# Reading a minibinder's interface with a Neisseria MliC family protein

The target was an MliC family protein from Neisseria sp. 3986.

Target sequence: MKRNLCLTAAAVLVLAACGADQPQTRRLDLGQAAQGYPAETFRCENGATVRVSPAGEDHVRLSLGNAHTRLAAQRAASGNLYTAQQGLFGKPTEWHVKGGEAAFEYTSAAGAAVVTVCRSAD

The starting design was a helical minibinder of 76 residues.

Starting sequence: SLEAVQLEAAREFLRYVMSNPDPVDVEEFLRFFRENFRDRFAEAGASEEEFERFAERLLRQFSGLLGGYDRYLAAQ

Predicted starting complex, target first:
Amino acid sequence: MKRNLCLTAAAVLVLAACGADQPQTRRLDLGQAAQGYPAETFRCENGATVRVSPAGEDHVRLSLGNAHTRLAAQRAASGNLYTAQQGLFGKPTEWHVKGGEAAFEYTSAAGAAVVTVCRSAD
Amino acid sequence: SLEAVQLEAAREFLRYVMSNPDPVDVEEFLRFFRENFRDRFAEAGASEEEFERFAERLLRQFSGLLGGYDRYLAAQ
């Protein structure tokens, strides 16, 4: 077992020469278990806790409790804007981060519109 | 409804601040908020006191996005 190459593990196909490509399967995320991947935790004024991690060059993965979505980078004059039309709970979701703070807009599972600000807890 | 107007105000404020490449200070926010939402709050049944209290709540929640909040607090 000690002689297994990183390539032969079912988990991560991380080849330094090819850049930051990460395994895409849900099962291969076992190695990261959400702790080893560079996820950032945010606490929001509405009491929510949000975790955000890179998901490729132009996406992030955003988690709110057990719900999650991928958000795509959009052009913005300032900060980093990520959106999905079918995001959290299948509704439009927006995450705009700037200087350790983020404007967060989503629709709750109960169908209520939410607009809040979140701050990095890390 | 008043709740709908409050949500729209928060959304428009954040969009204004977050899309602006220059820092927005507290005075600019208050001017923006009062110019764009005072009448809408009144039409939704809010008193002037309720409108100003909501503006103060937004200031506190979003203070990290604004410039000059410390000076604003000291001047109160």
């Amino acid at each position: 077992m000690k002689r297994n190459l990183c390539l032969t593990a079912a988990a991560v196909l991380v080849l330094a020469a090819c850049g930051a490509d990460q395994p895409q399967t849900r099962r291969l995320d076992l190695g990261q278990a959400a702790q080893g991947y560079p996820a950032e935790t945010f606490r929001c004024e509405n009491g929510a806790t949000v975790r955000v991690s890179p998901a490729g060059e132009d996406h992030v993965r955003l988690s709110l409790g057990n719900a999650h979505t991928r958000l795509a980078a959009q052009r913005a004059a300032s900060g980093n804007l990520y959106t999905a039309q079918q995001g959290l709970f299948g509704k439009p979701t927006e995450w705009h981060v700037k200087g350790g703070e983020a404007a967060f807009e989503y629709t709750s599972a109960a169908g209520a519109a939410v607009v809040t600000v979140c701050r990095s807890a890390d | 409804s008043l709740e709908a107007v409050q949500l729209e105000a928060a959304r428009e404020f954040l969009r204004y601040v977050m899309s602006n490449p220059d820092p927005v200070d507290v005075e600019e926010f208050l001017r923006f908020f009062r110019e764009n939402f005072r009448d809408r709050f009144a039409e939704a049944g809010a008193s002037e006191e309720e409108f100003e209290r909501f503006a103060e709540r937004l200031l506190r929640q979003f203070s990290g996005l604004l410039g000059g909040y410390d000076r604003y607090l000291a001047a109160q």

All structures and binding effects described here were computed, and none was tested experimentally.

The binder lay across the target's β-strands. Along its helix 1, Leu7, Ala10, Leu14 and Met18 covered a largely nonpolar strip formed by the target's Ala113, Val115, Val117 and Ala103, ending at His96 and Lys98. The binder's Arg11 and Arg15 made salt bridges with the target's Glu105, and its loop residue Asn20 made a backbone hydrogen bond with the target's Lys98. From helix 3, Phe62 and Leu65 met the target's Val117, while Gln61 reached its Glu45 and Arg119.

## 1. L14F

With L14F, predicted binding fell relative to the starting design. Leu14, in helix 1, had nestled among the target's Ala103, Val115 and Val117, but phenylalanine reached only Ala103. A rigid ring probably fitted this shallow surface less well.

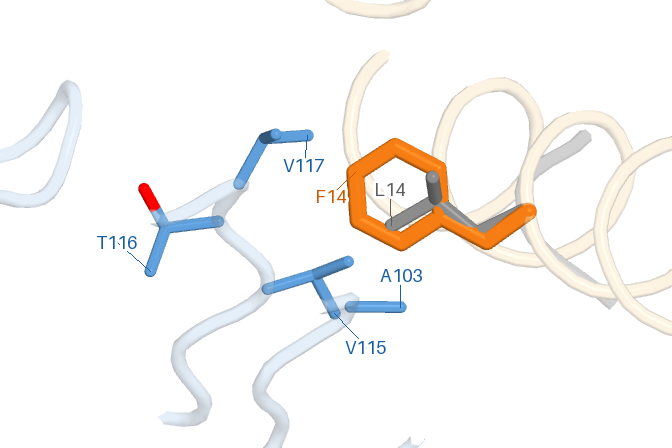
L14F beside the target's Ala103, Val115 and Val117, with the old side chain gray, the new one orange and target residues blue. These views use one predicted model apiece and draw its polar contacts as dashes; some don't hold up in repeat predictions, and the text doesn't count them.

## 2. L7A

The modeled effect of L7A on binding was a large reduction. Leu7 had rested against the target's Ala113, and with alanine the binder could not be placed reliably. A methyl group was perhaps too short to anchor this end of helix 1.

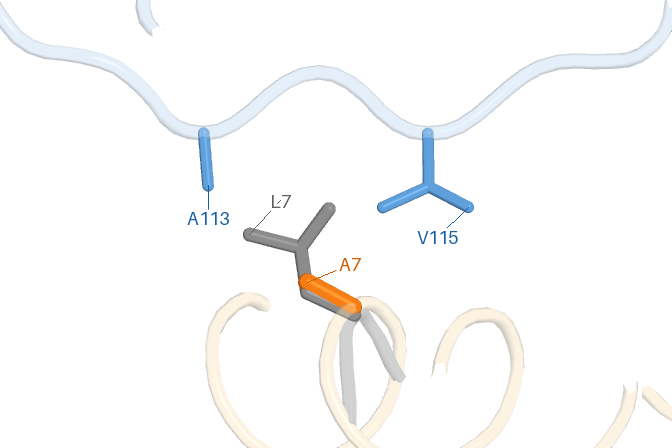
L7A with the target's Ala113 and Val115.

## 3. E56A

For E56A, expected binding was on par with the starting design, which was retained. Neither glutamate nor alanine at this helix 3 position made lasting contact with the target, so there was little to lose.

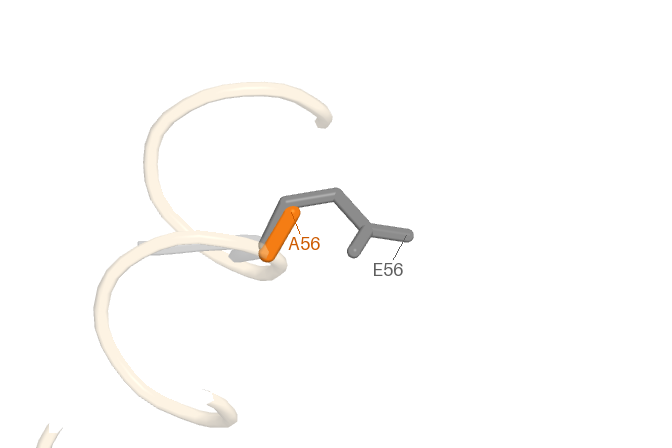
L-shaped or not, the E56A site is shown with no target residue close enough to draw.

## 4. S63G

S63G was predicted to enhance affinity and became the best design so far. Ser63, in helix 3, had only grazed the target's Arg119, and glycine made no persistent contact. The binder's Met18 traded the target's Ala103 for Val97, while its Gln61 lost its interactions with Glu45 and Arg119. These changes did not obviously explain the gain.

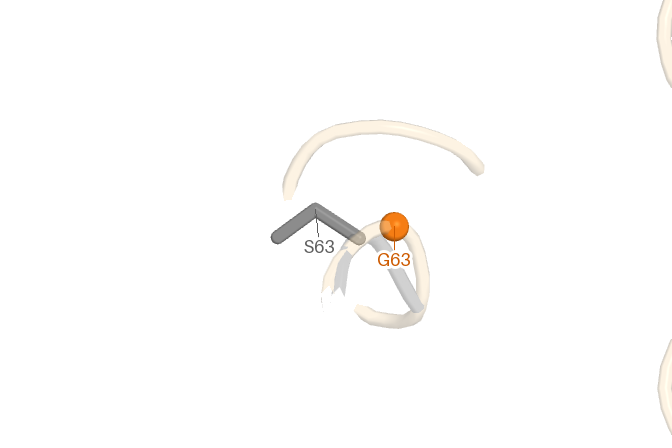
S63G, with the earlier binder overlaid on the new pose and no target residue nearby.

## 5. L65V

Adding L65V would probably improve binding, according to the prediction, and it was carried forward. Valine kept leucine's contacts with the target's Glu101 and Val117 and added a backbone hydrogen bond with Glu101. The shorter side chain may have let helix 3 settle more comfortably.

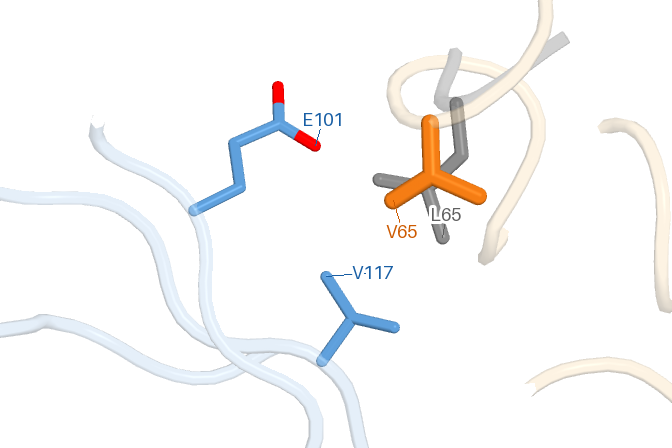
L65V with the target's Glu101 and Val117.

## 6. V17Y

With V17Y, modeled binding dropped sharply. Tyrosine preserved this helix 1 position's backbone hydrogen bond with the target's Lys98 and added a hydrogen bond to Glu101. However, the binder shifted: its Met18 and Gln61 gained hydrogen bonds, while its Phe62 left the target's Thr116. Accommodating the large ring may have cost more than the new bonds returned.

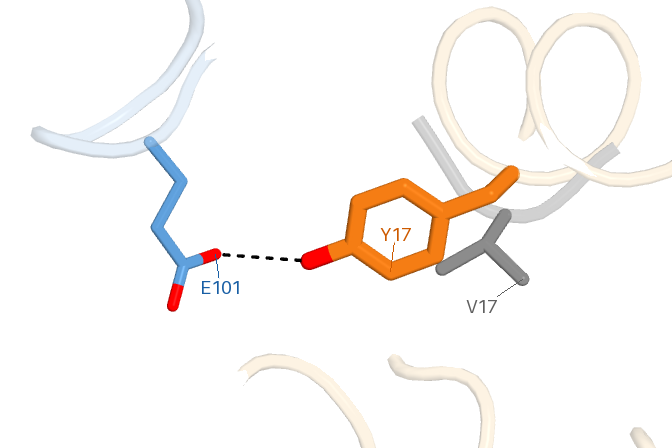
V17Y with the target's Glu101, the earlier binder overlaid on the new pose.

## 7. N20S/G64K

The predicted effect of N20S/G64K, against the best design so far, was a reduction in binding. Ser20 kept the loop's backbone hydrogen bond with the target's Lys98 and added one with Ser78. In helix 3, Gly64 had skimmed the target's Glu101 and Arg119, whereas lysine put a positive charge near that arginine. Repulsion was plausible, but this variant could not separate the two replacements.

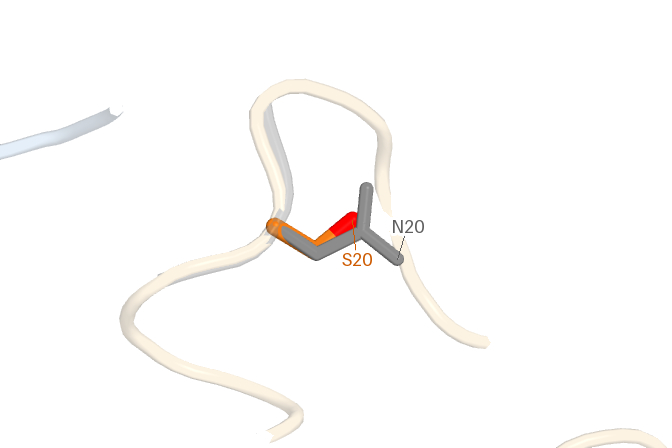
The N20S replacement, with no target residue close enough to draw.

## 8. L14V

For L14V, expected binding was much weaker than for the best design so far. Valine still touched the target's Ala103 but no longer reached Val117. Other helix 1 contacts changed too, including the loss of Arg11's packing against the target's Glu105 and Val17's backbone bond with Lys98. With both a larger and a smaller residue faring worse, leucine seemed to have the shape this site needed.

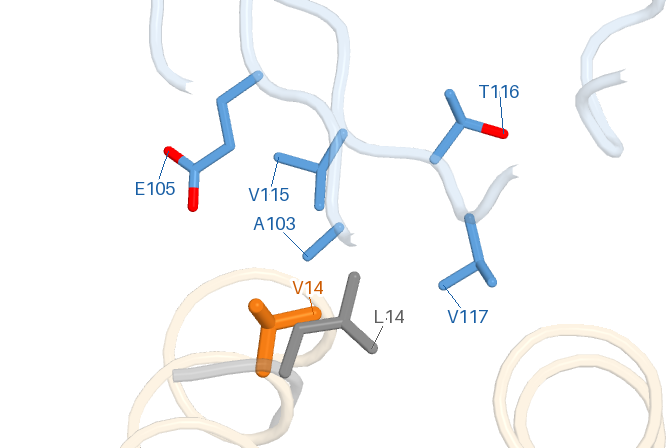
L14V with the target's Ala103, Val115 and Val117.

## 9. F62H

F62H was predicted to reduce affinity greatly. Histidine touched the target's Thr116 and Val117 just as phenylalanine had, so the contacts alone offered no explanation. Its smaller, polar ring was probably a poorer partner for valine, since burying its nitrogens carries a cost unless they find hydrogen bonds.

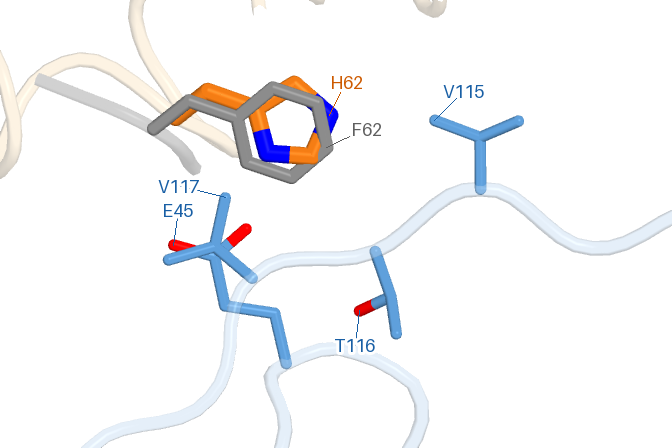
F62H with the target's Val115, Thr116 and Val117.

## 10. Q61I

Making Q61I would be expected to compromise binding severely. Gln61 had only brushed the target's Glu45, and isoleucine pressed against it, while the binder's Met18 moved from the target's Val97 back to Ala103. A hydrocarbon side chain may have shielded the glutamate from water without offering a polar partner.

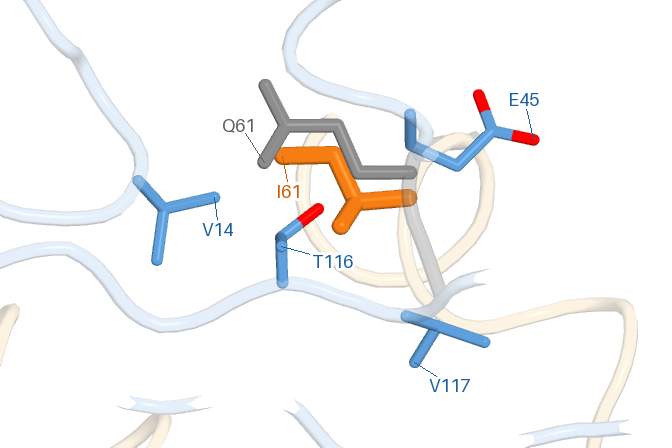
Q61I with the target's Glu45, Thr116 and Val117, the earlier binder overlaid on the new pose.

## 11. V65Y

With V65Y, predicted binding fell steeply. Val65 had fitted against the target's Glu101 and Val117, but the tyrosine variant gave no dependable bound arrangement. The ring was presumably too bulky for a site where shortening leucine had helped.

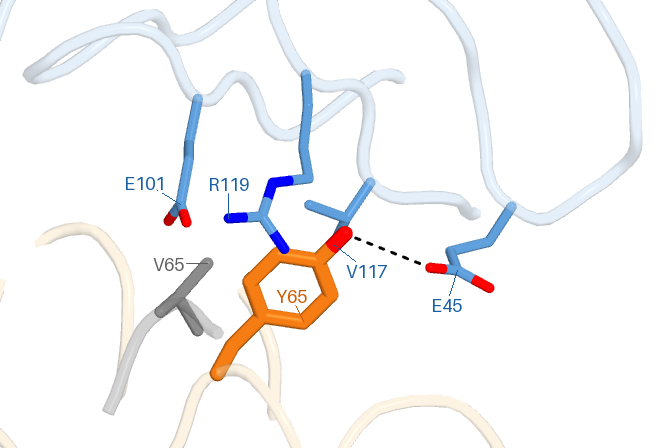
V65Y with the target's Glu101, Val117 and Arg119.

## 12. M18Q

The computed effect of M18Q on binding was a large reduction. Met18 had lain across the target's His96, Val97 and Lys98, with a backbone hydrogen bond to Lys98. With glutamine, the binder's position became uncertain. The two side chains are similar in length, which suggested that methionine's nonpolar character mattered.

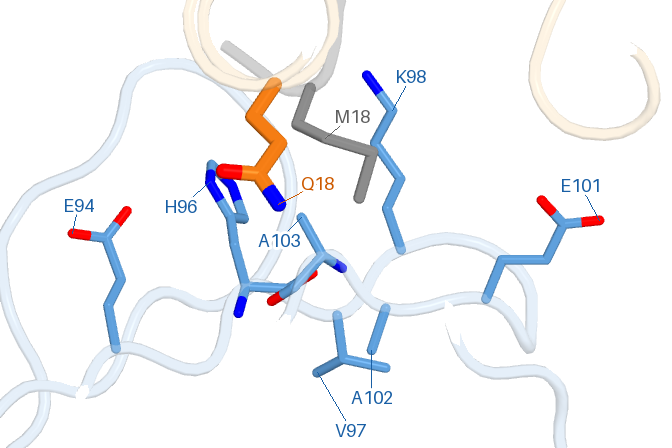
M18Q with the target's His96, Val97, Lys98 and Ala103, the variant overlaid on the earlier pose.

## 13. Q61M/V65M

For Q61M/V65M, expected binding was far below that of the best design so far. Met61 leaned on the target's Glu45, as isoleucine had. Met65 kept the target's Val117 but lost both the packing and the backbone bond with Glu101. Either replacement could have been responsible, since each echoed an earlier setback.

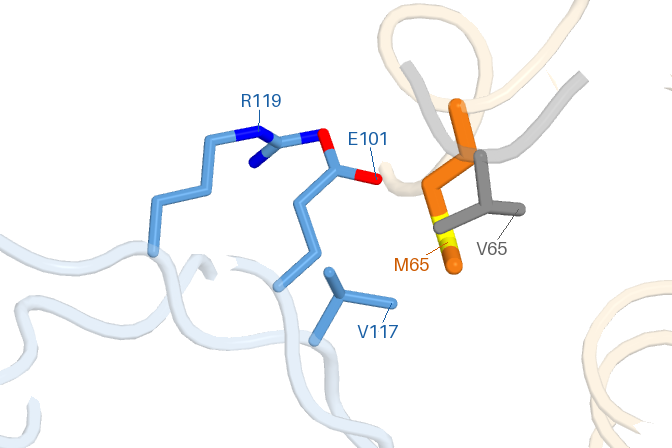
The V65M replacement with the target's Glu101, Val117 and Arg119.

## 14. L7M/R15A

L7M/R15A was predicted to lower affinity substantially. Leu7 had by then been touching the target's Ala113 and Val115, and methionine kept only Val115. Ala15 gave up arginine's salt bridges with the target's Glu94 and Glu105. Losing that charge pairing was a likely cost, although its share could not be isolated.

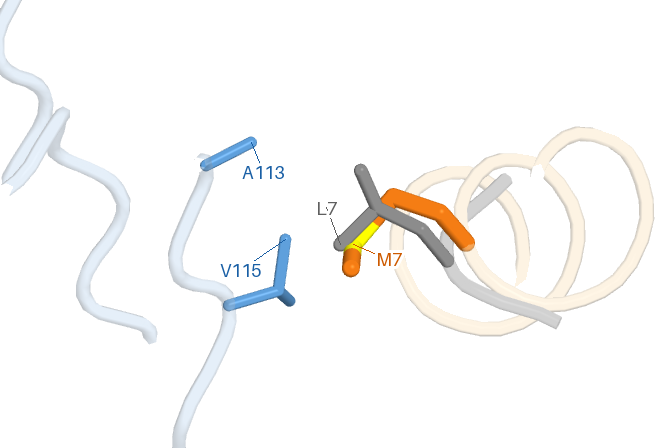
The L7M replacement with the target's Ala113 and Val115.

## 15. F13A/R57S

Introducing F13A/R57S would be expected to improve binding, and both replacements joined the best design so far. Neither position 13 in helix 1 nor position 57 in helix 3 contacted the target consistently, before or after.

Elsewhere, the binder's Leu14 and Phe62 gained the target's Val115, while Leu7 lost it. Met18 exchanged the target's Val97 for Ala103, and Val17 lost its backbone bond with Lys98. Trimming the two side chains may have let the helices reseat, but neither could be credited alone.

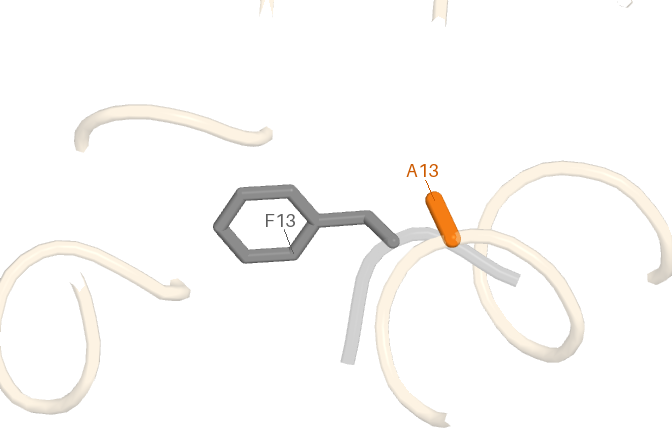
The F13A replacement, with no target residue close enough to draw.

## 16. L7V/P21D

With L7V/P21D, modeled binding rose, and the pair was kept. Val7 maintained leucine's contact with the target's Ala113, and the binder's Ala10 regained Val115. In the loop, Pro21 had only glanced off the target's Ala77 and Ser78, whereas aspartate formed a hydrogen bond with Ser78. A closer fit of helix 1 and the new polar contact could both have contributed.

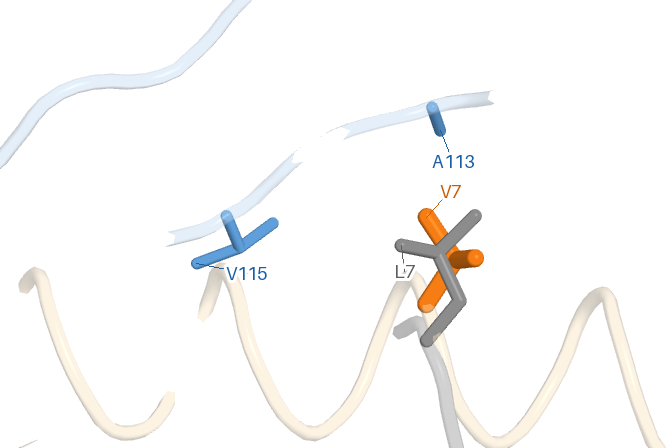
The L7V replacement with the target's Ala113 and Val115.

## 17. N20S

The predicted effect of N20S alone was a reduction in binding. As before, serine retained the backbone hydrogen bond with the target's Lys98 and added one with Ser78, so the contacts did not account for the decline. Asparagine may have supported the loop's shape better. The result also cautioned against blaming only Lys64 in variant 7.

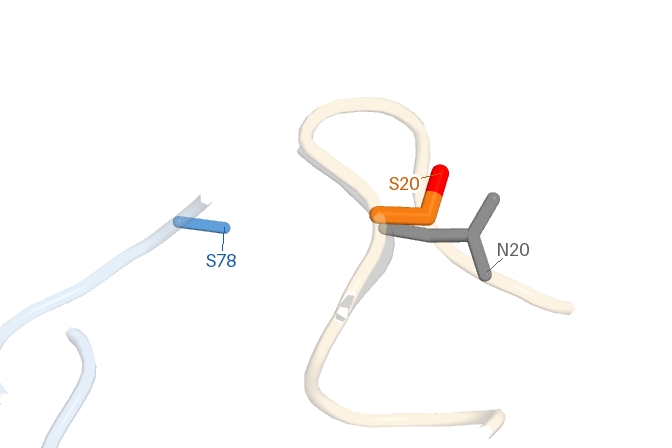
N20S with the target's Ser78, the earlier binder overlaid on the new pose.

## 18. V7L/V65L

For V7L/V65L, expected binding was weaker than for the best design so far. The restored leucines touched the same target residues as the valines: Ala113 for position 7, and Glu101 and Val117 for position 65. Leu65 even made a backbone hydrogen bond with Glu101, so that bond was not unique to valine.

The binder shifted, however. Its Gln61 and Phe62 gained backbone bonds with the target's Arg119, while its Leu14 and Phe62 lost Val115. The longer side chains may together have nudged the helices off that nonpolar contact.

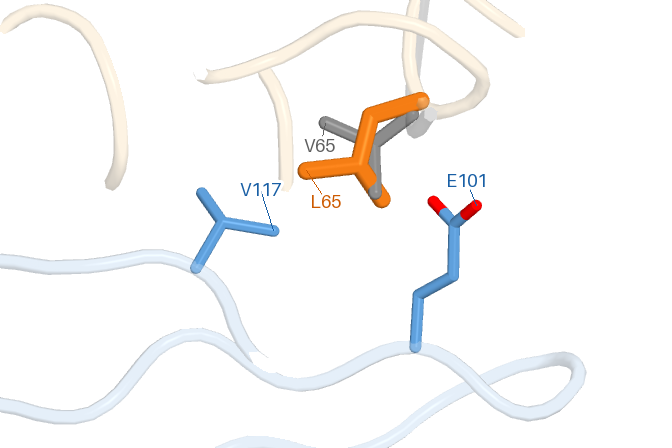
The V65L replacement with the target's Glu101 and Val117, the earlier binder overlaid on the new pose.

## The final design

The best design overall was variant 16, carrying L7V/F13A/P21D/R57S/S63G/L65V. Its interface was modeled with confidence, and its predicted binding was far better than that of the starting design.

Final sequence: SLEAVQVEAAREALRYVMSNDDPVDVEEFLRFFRENFRDRFAEAGASEEEFERFAESLLRQFGGVLGGYDRYLAAQ

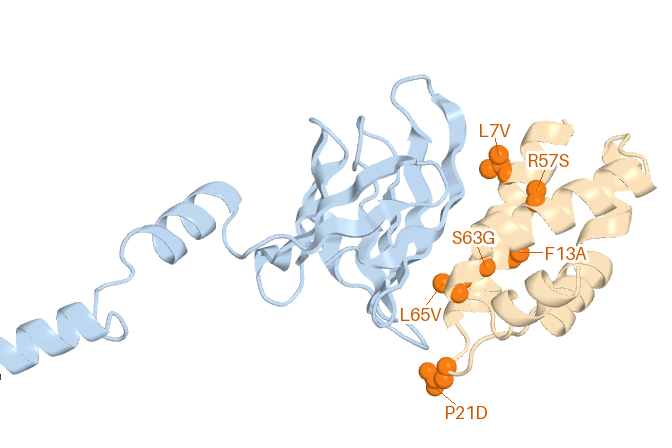
The final complex, with the target pale blue, the binder pale orange and side chains that differ from the start as orange spheres.

## What the target wanted from a binder

The predictions favored closely fitted nonpolar side chains over the target's Ala103, Val115 and Val117. On the binder, that meant leucine at 14, phenylalanine at 62 and Ala10 alongside, with methionine at 18 extending to the target's His96 and Lys98. Valine suited position 65, beside the target's Glu101, and served at 7, against Ala113, where alanine appeared too small.

Around this core, the preferred design paired Arg11 and Arg15 with the target's Glu105, and Arg15 also with Glu94. Its loop used Asn20 and Asp21 to hydrogen-bond with the target's Lys98 and Ser78. Glycine at 63, and the combination of Ala13 and Ser57, were predicted to help without steady contacts of their own.

The predictions disfavored aromatic bulk at 14, 17 and 65, valine at 14, polar replacements at 18 and 62, serine at 20, and nonpolar residues at 61 against the target's Glu45. Positive charge near the target's Arg119 remained suspect. Extra hydrogen bonds were no guarantee of better predicted binding, especially when the binder shifted as they formed.